User: What chemical problem does this site pose for a binder?

Expert: The target, a DeoR family transcriptional regulator from a Chloroflexota bacterium, presents helices and loops rich in arginine and lysine, mixed with small residues and a glutamate. A binder must cover this polar surface while compensating for the water it displaces. Everything said here about structures and outcomes comes from computation, with nothing measured.

User: Here is the target: MNFIHEQFRERTSATDIRRRHLVLDLTSASTPVPIGSVRRISPRMAEAYAGKSDKTIQRDLNELERMDLIERLPKGVQVRRERLRAFLPGRRPA

And the starting helical minibinder: PEEINKALNKKNDEVVDKLQALVKGLPVSPKKRDEMDQMIQRLNAELEDIIANHLKALREGKPPPSPEEVEKEMDRKRKEVEKEIREYAKQ

The first round puts leucine in place of the binder's Asp13. What happens?

Expert: It ranks far worse than the start. Asp13, on the first helix, hydrogen-bonds to the target's Ser53, rests against Lys55 and forms a salt bridge with Arg59. Leucine offers neither charge nor hydrogen bonding, which probably explains why the variant cannot be placed reliably.

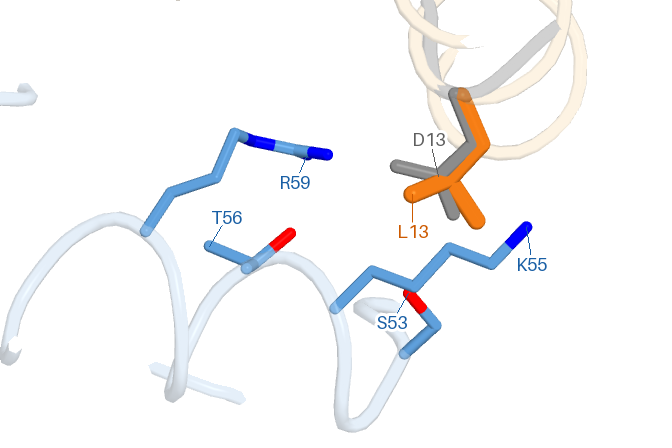
Leucine in place of Asp13, overlaid on the earlier pose near target Ser53, Lys55, Thr56 and Arg59, with the old side chain gray, the new orange and target residues blue. These views use one predicted model apiece and draw its polar contacts as dashes; a bond that most other predictions lack is treated as absent in the text.

User: What about tyrosine in place of the binder's Lys6?

Expert: The swap is predicted to be tolerated, without gain. Both side chains only graze the target's Gly51, so the ring seems to find little to grip.

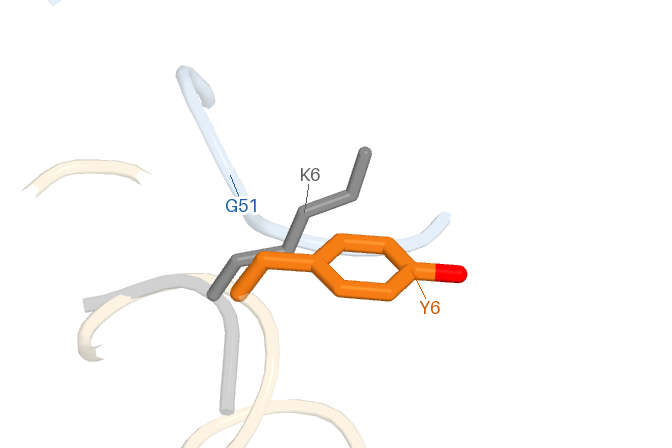
Tyrosine in place of Lys6, by target Gly51.

User: And lysine in place of Asn9, on the same helix?

Expert: That is predicted to be severely damaging. Asn9 lies against the target's Lys52 and hydrogen-bonds to it. Lysine cannot accept that bond and would bring like charges together, a likely reason no dependable binding arrangement emerges.

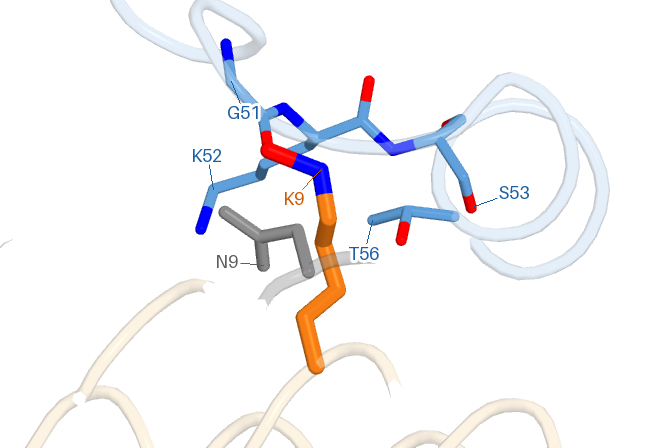
Lysine in place of Asn9, near target Gly51, Lys52, Ser53 and Thr56.

User: How does asparagine in place of the binder's Asp13 fare?

Expert: It scores far below the start, and its placement is uncertain. Asparagine keeps roughly the shape of aspartate and can hydrogen-bond, but cannot form the salt bridge with the target's Arg59. That suggests the charge itself matters.

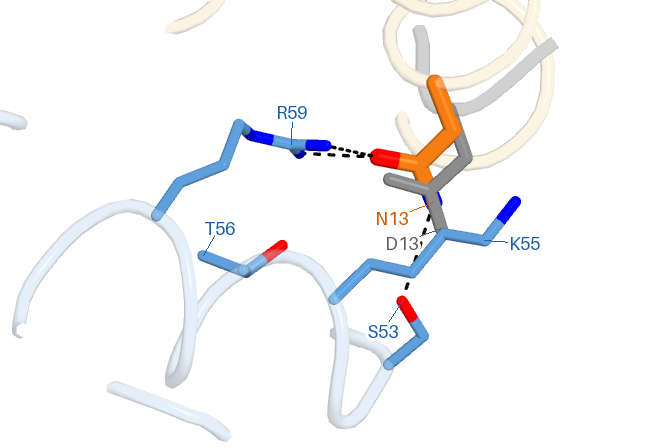
Asparagine in place of Asp13, near target Ser53, Lys55, Thr56 and Arg59.

User: On the second helix, what does phenylalanine in place of Asp49 do?

Expert: It is computed to be unfavorable. Asp49 sits against the target's Ser13 and hydrogen-bonds to the backbone of Ala14, near the start of a helix, where exposed amides suit a carboxylate. The ring cannot take over that bond and makes no lasting contact.

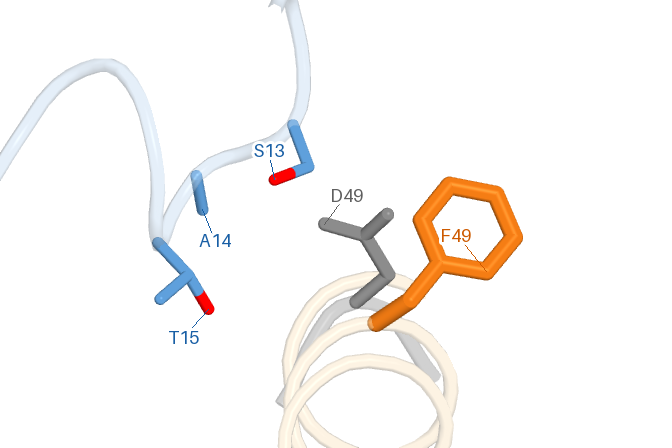
Phenylalanine in place of Asp49, near target Ser13, Ala14 and Thr15.

User: What if the binder takes tyrosine in place of Asp13 and lysine in place of Ala45?

Expert: The pair ranks far worse, with no trustworthy docking. Tyrosine removes the charge facing the target's Arg59, and lysine adds bulk where Ala45 nestled against Thr15. Given the earlier rounds, losing Asp13 could suffice, so the lysine's effect is unknown.

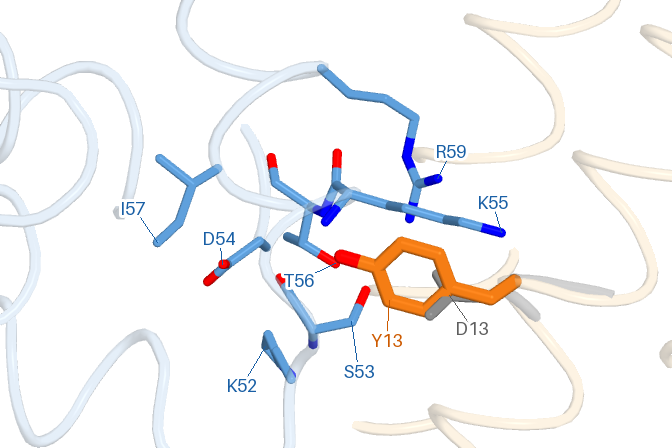
Tyrosine in place of Asp13, overlaid on the earlier pose near target Ser53, Lys55 and Arg59.

User: Next is glutamate in place of the binder's Ala52.

Expert: This ranks better and becomes the running best. Ala52, on the second helix, only brushed the target's Ala14, and glutamate holds no consistent contact here. The contacts don't explain the gain, though longer-range attraction to the basic surface may contribute.

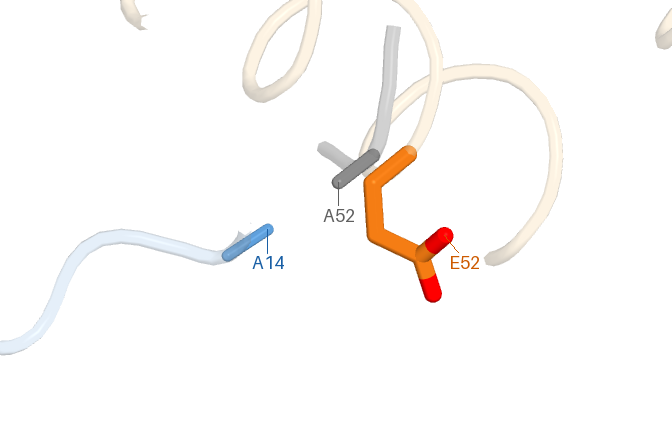
Glutamate in place of Ala52, near target Ala14.

User: And next door, lysine in place of Asn53?

Expert: It scores level with the running best and is not kept. Neither residue engages the target, which probably leaves room for the added charge.

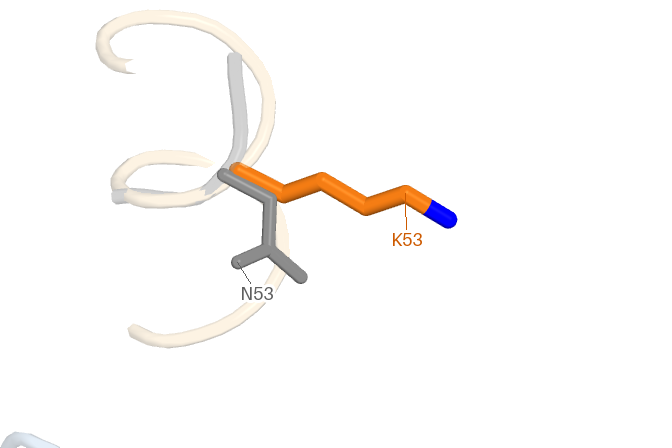
Lysine in place of Asn53, with no target residue close enough to draw.

User: What comes of aspartate in place of the binder's Gln41?

Expert: The swap is predicted to be advantageous and joins Glu52 in the running best. Gln41, on the second helix, had no regular partner, whereas aspartate forms a salt bridge with the target's Arg19. It also approaches the target's negative Glu63, but the attraction apparently outweighs that repulsion.

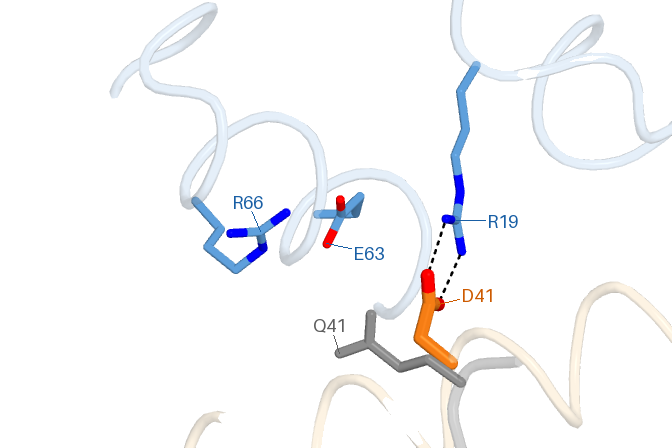
Aspartate in place of Gln41, near target Arg19, Glu63 and Arg66.

User: How about arginine in place of the binder's Lys6?

Expert: The ranking hardly moves, so lysine stays. In the running best it rests on the target's Gly51, which arginine merely skims. With tyrosine also tolerated, this contact seems to count for little.

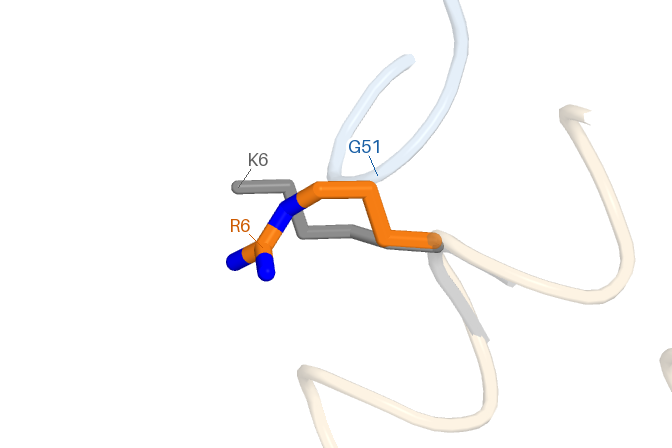
Arginine in place of Lys6, by target Gly51.

User: Does lysine in place of the binder's Glu35 change anything?

Expert: It is computed to be neutral and is not adopted. Neither side chain at this second-helix position has a steady partner on the target, so charge appears to matter little here.

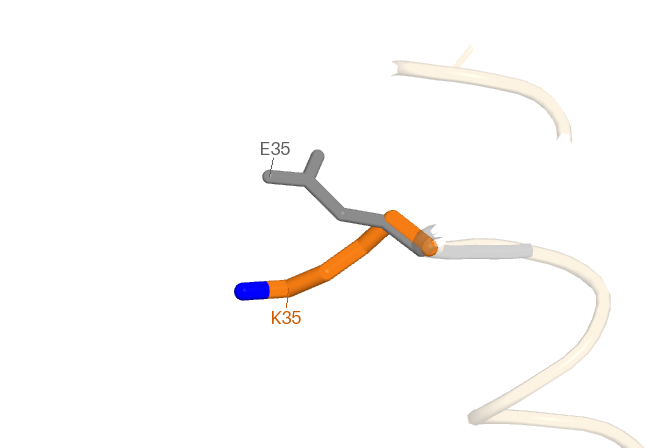
Lysine in place of Glu35, with no target residue close enough to draw.

User: This round gives the binder phenylalanine in place of Asn5 and arginine in place of Glu52.

Expert: Together they score below the running best. Phenylalanine trades a hydrogen bond to the backbone of the target's Ala50 for contact with Gly51, while arginine leans on Ala14. The binder's Asn9 gains a hydrogen bond to the Gly51 backbone but no longer lies against the target's Lys52. The lost bond, the reversed charge or both could be responsible.

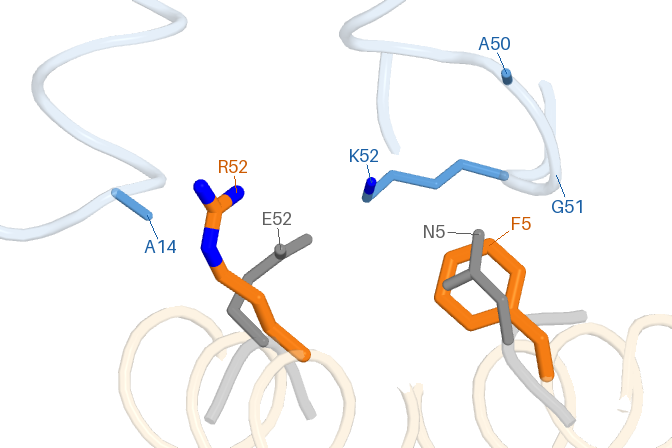
Phenylalanine in place of Asn5 and arginine in place of Glu52, near target Ala14, Ala50, Gly51 and Lys52.

User: What about glutamate in place of both Asp41 and Asn44 on the binder?

Expert: That is computed to be strongly unfavorable. Glu41 keeps the salt bridge to the target's Arg19 and stays near Glu63. Asn44 lightly touched the target's Thr15, Arg19 and Arg59, whereas Glu44 bridges to both arginines. These contacts don't account for the drop. Longer acids might crowd each other or compete for the arginines, but neither swap can be singled out.

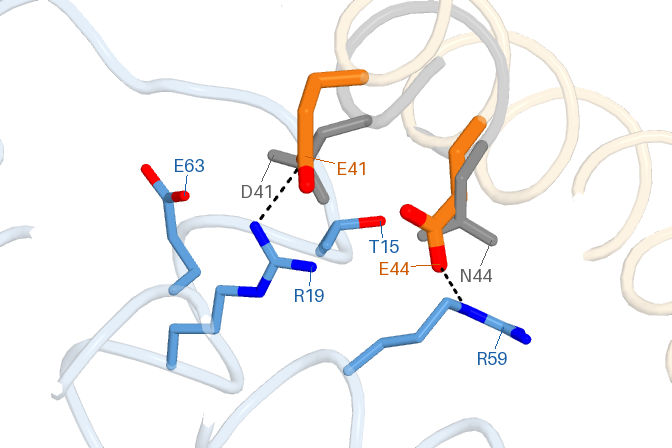
Glutamate in place of Asp41 and Asn44, near target Thr15, Arg19, Arg59 and Glu63.

User: And glutamine in place of the binder's Asp34?

Expert: It ranks about the same and is left behind. Both residues, early in the second helix, just reach the target's Arg66. The binder's Gln38 gains a hydrogen bond to the target's Glu63, without evident benefit.

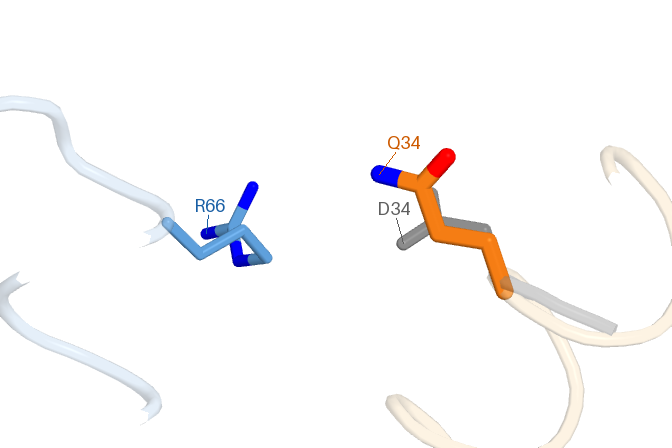
Glutamine in place of Asp34, near target Arg66.

User: How does serine in place of the binder's Ala45 do?

Expert: It is predicted to be tolerated but no better, so alanine remains. Alanine fits against the target's Thr15, while serine only brushes Thr15 and Ser13. Either small side chain seems to suit the space.

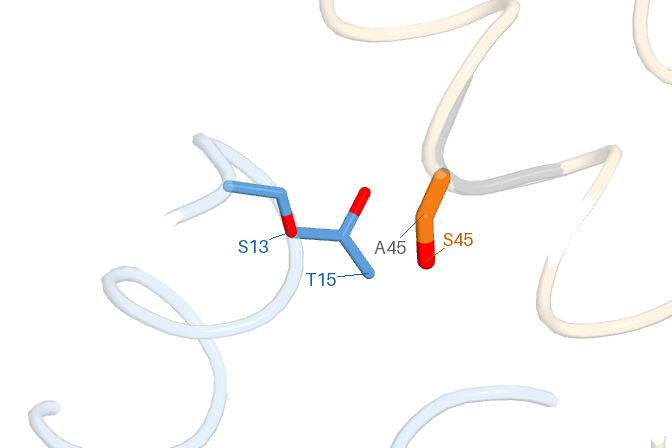
Serine in place of Ala45, near target Ser13 and Thr15.

User: What of isoleucine in place of the binder's Asn44?

Expert: This ranks worse. Isoleucine keeps faint contact with the target's Thr15 and Arg59 but loses touch with Arg19. A branched hydrophobic group may sit poorly among these polar neighbors.

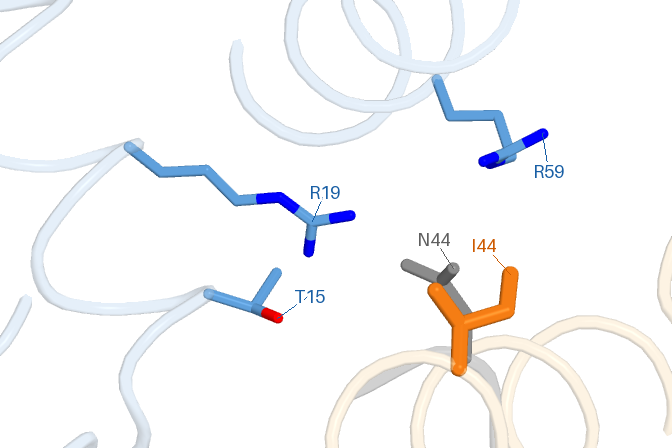
Isoleucine in place of Asn44, near target Thr15, Arg19 and Arg59.

User: And serine in place of that same Asn44?

Expert: Serine scores on a par with the running best, which keeps asparagine. It grazes only the target's Arg59, so losing touch with Arg19 probably wasn't isoleucine's problem. A compact polar residue appears to be enough.

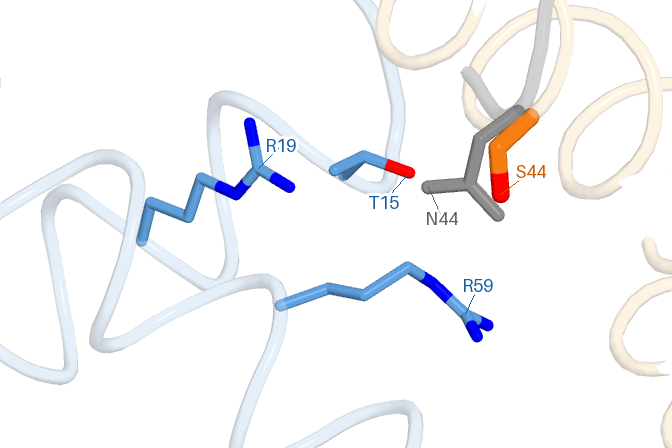
Serine in place of Asn44, near target Thr15, Arg19 and Arg59.

User: What happens with glutamate in place of Asp34 and leucine in place of Val81 on the binder?

Expert: The pair scores above the running best and is kept. Glu34, like aspartate, only skims the target's Arg66, and neither valine nor leucine, on the third helix, engages the target. The binder's Gln38 again hydrogen-bonds to the target's Glu63, but that brought no gain with Gln34. Both new residues favor helices more than the old ones and may steady the fold, though neither can be credited alone.

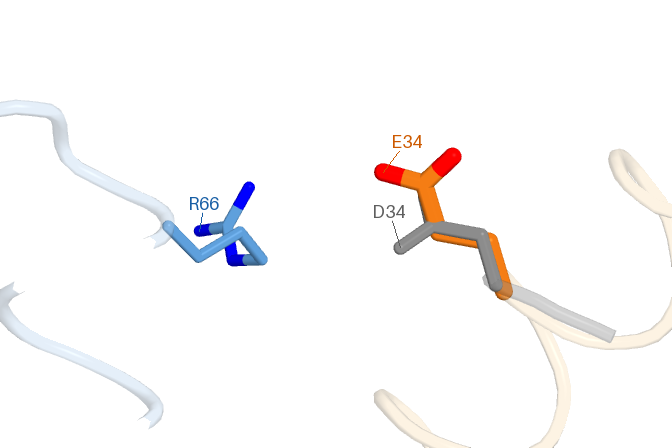
Glutamate in place of Asp34, near target Arg66.

User: Which design is best overall?

Expert: The one carrying Glu34, Asp41, Glu52 and Leu81: PEEINKALNKKNDEVVDKLQALVKGLPVSPKKREEMDQMIDRLNAELEDIIENHLKALREGKPPPSPEEVEKEMDRKRKELEKEIREYAKQ

It ranks far better than the start, and its interface is predicted with confidence. In this model the binder's Glu52 forms a salt bridge with the target's Lys52, a contact not seen when it was introduced.

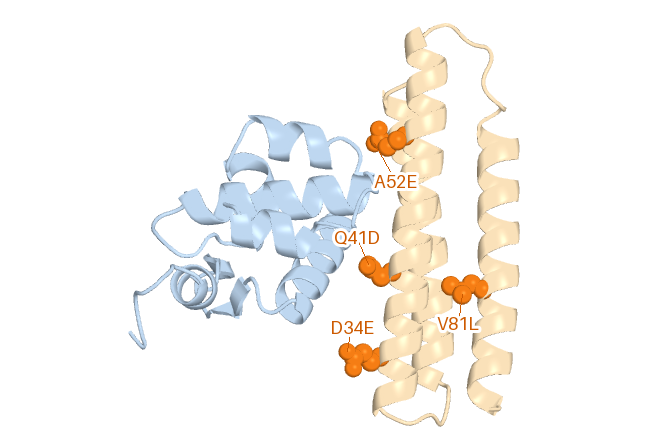
The final complex, with the target pale blue, the binder pale orange and side chains that differ from the start as orange spheres.

User: So what does this target want from a binder?

Expert: The predictions favor well-placed acids and polar groups on two helices. On the first, they favor aspartate at binder position 13, facing the target's Ser53 and Arg59, and asparagine at 9, against Lys52. On the second, they favor aspartate at 41 for the target's Arg19, aspartate at 49 for the Ala14 backbone, and glutamate at 52. Binder position 44 suits a compact polar residue, and 45 accepts alanine or serine.

The modelled interface also pairs the binder's Asn5 with the target's Ala50 backbone, Asp17 with Lys55, and Glu48 with Thr15 and Arg18, though no round tests these individually.

The predictions argue against an uncharged residue at binder position 13, lysine at 9, and bulky hydrophobic groups at 44 or 49. They also warn against adding acids indiscriminately: glutamates at 41 and 44 together make extra salt bridges yet rank far worse.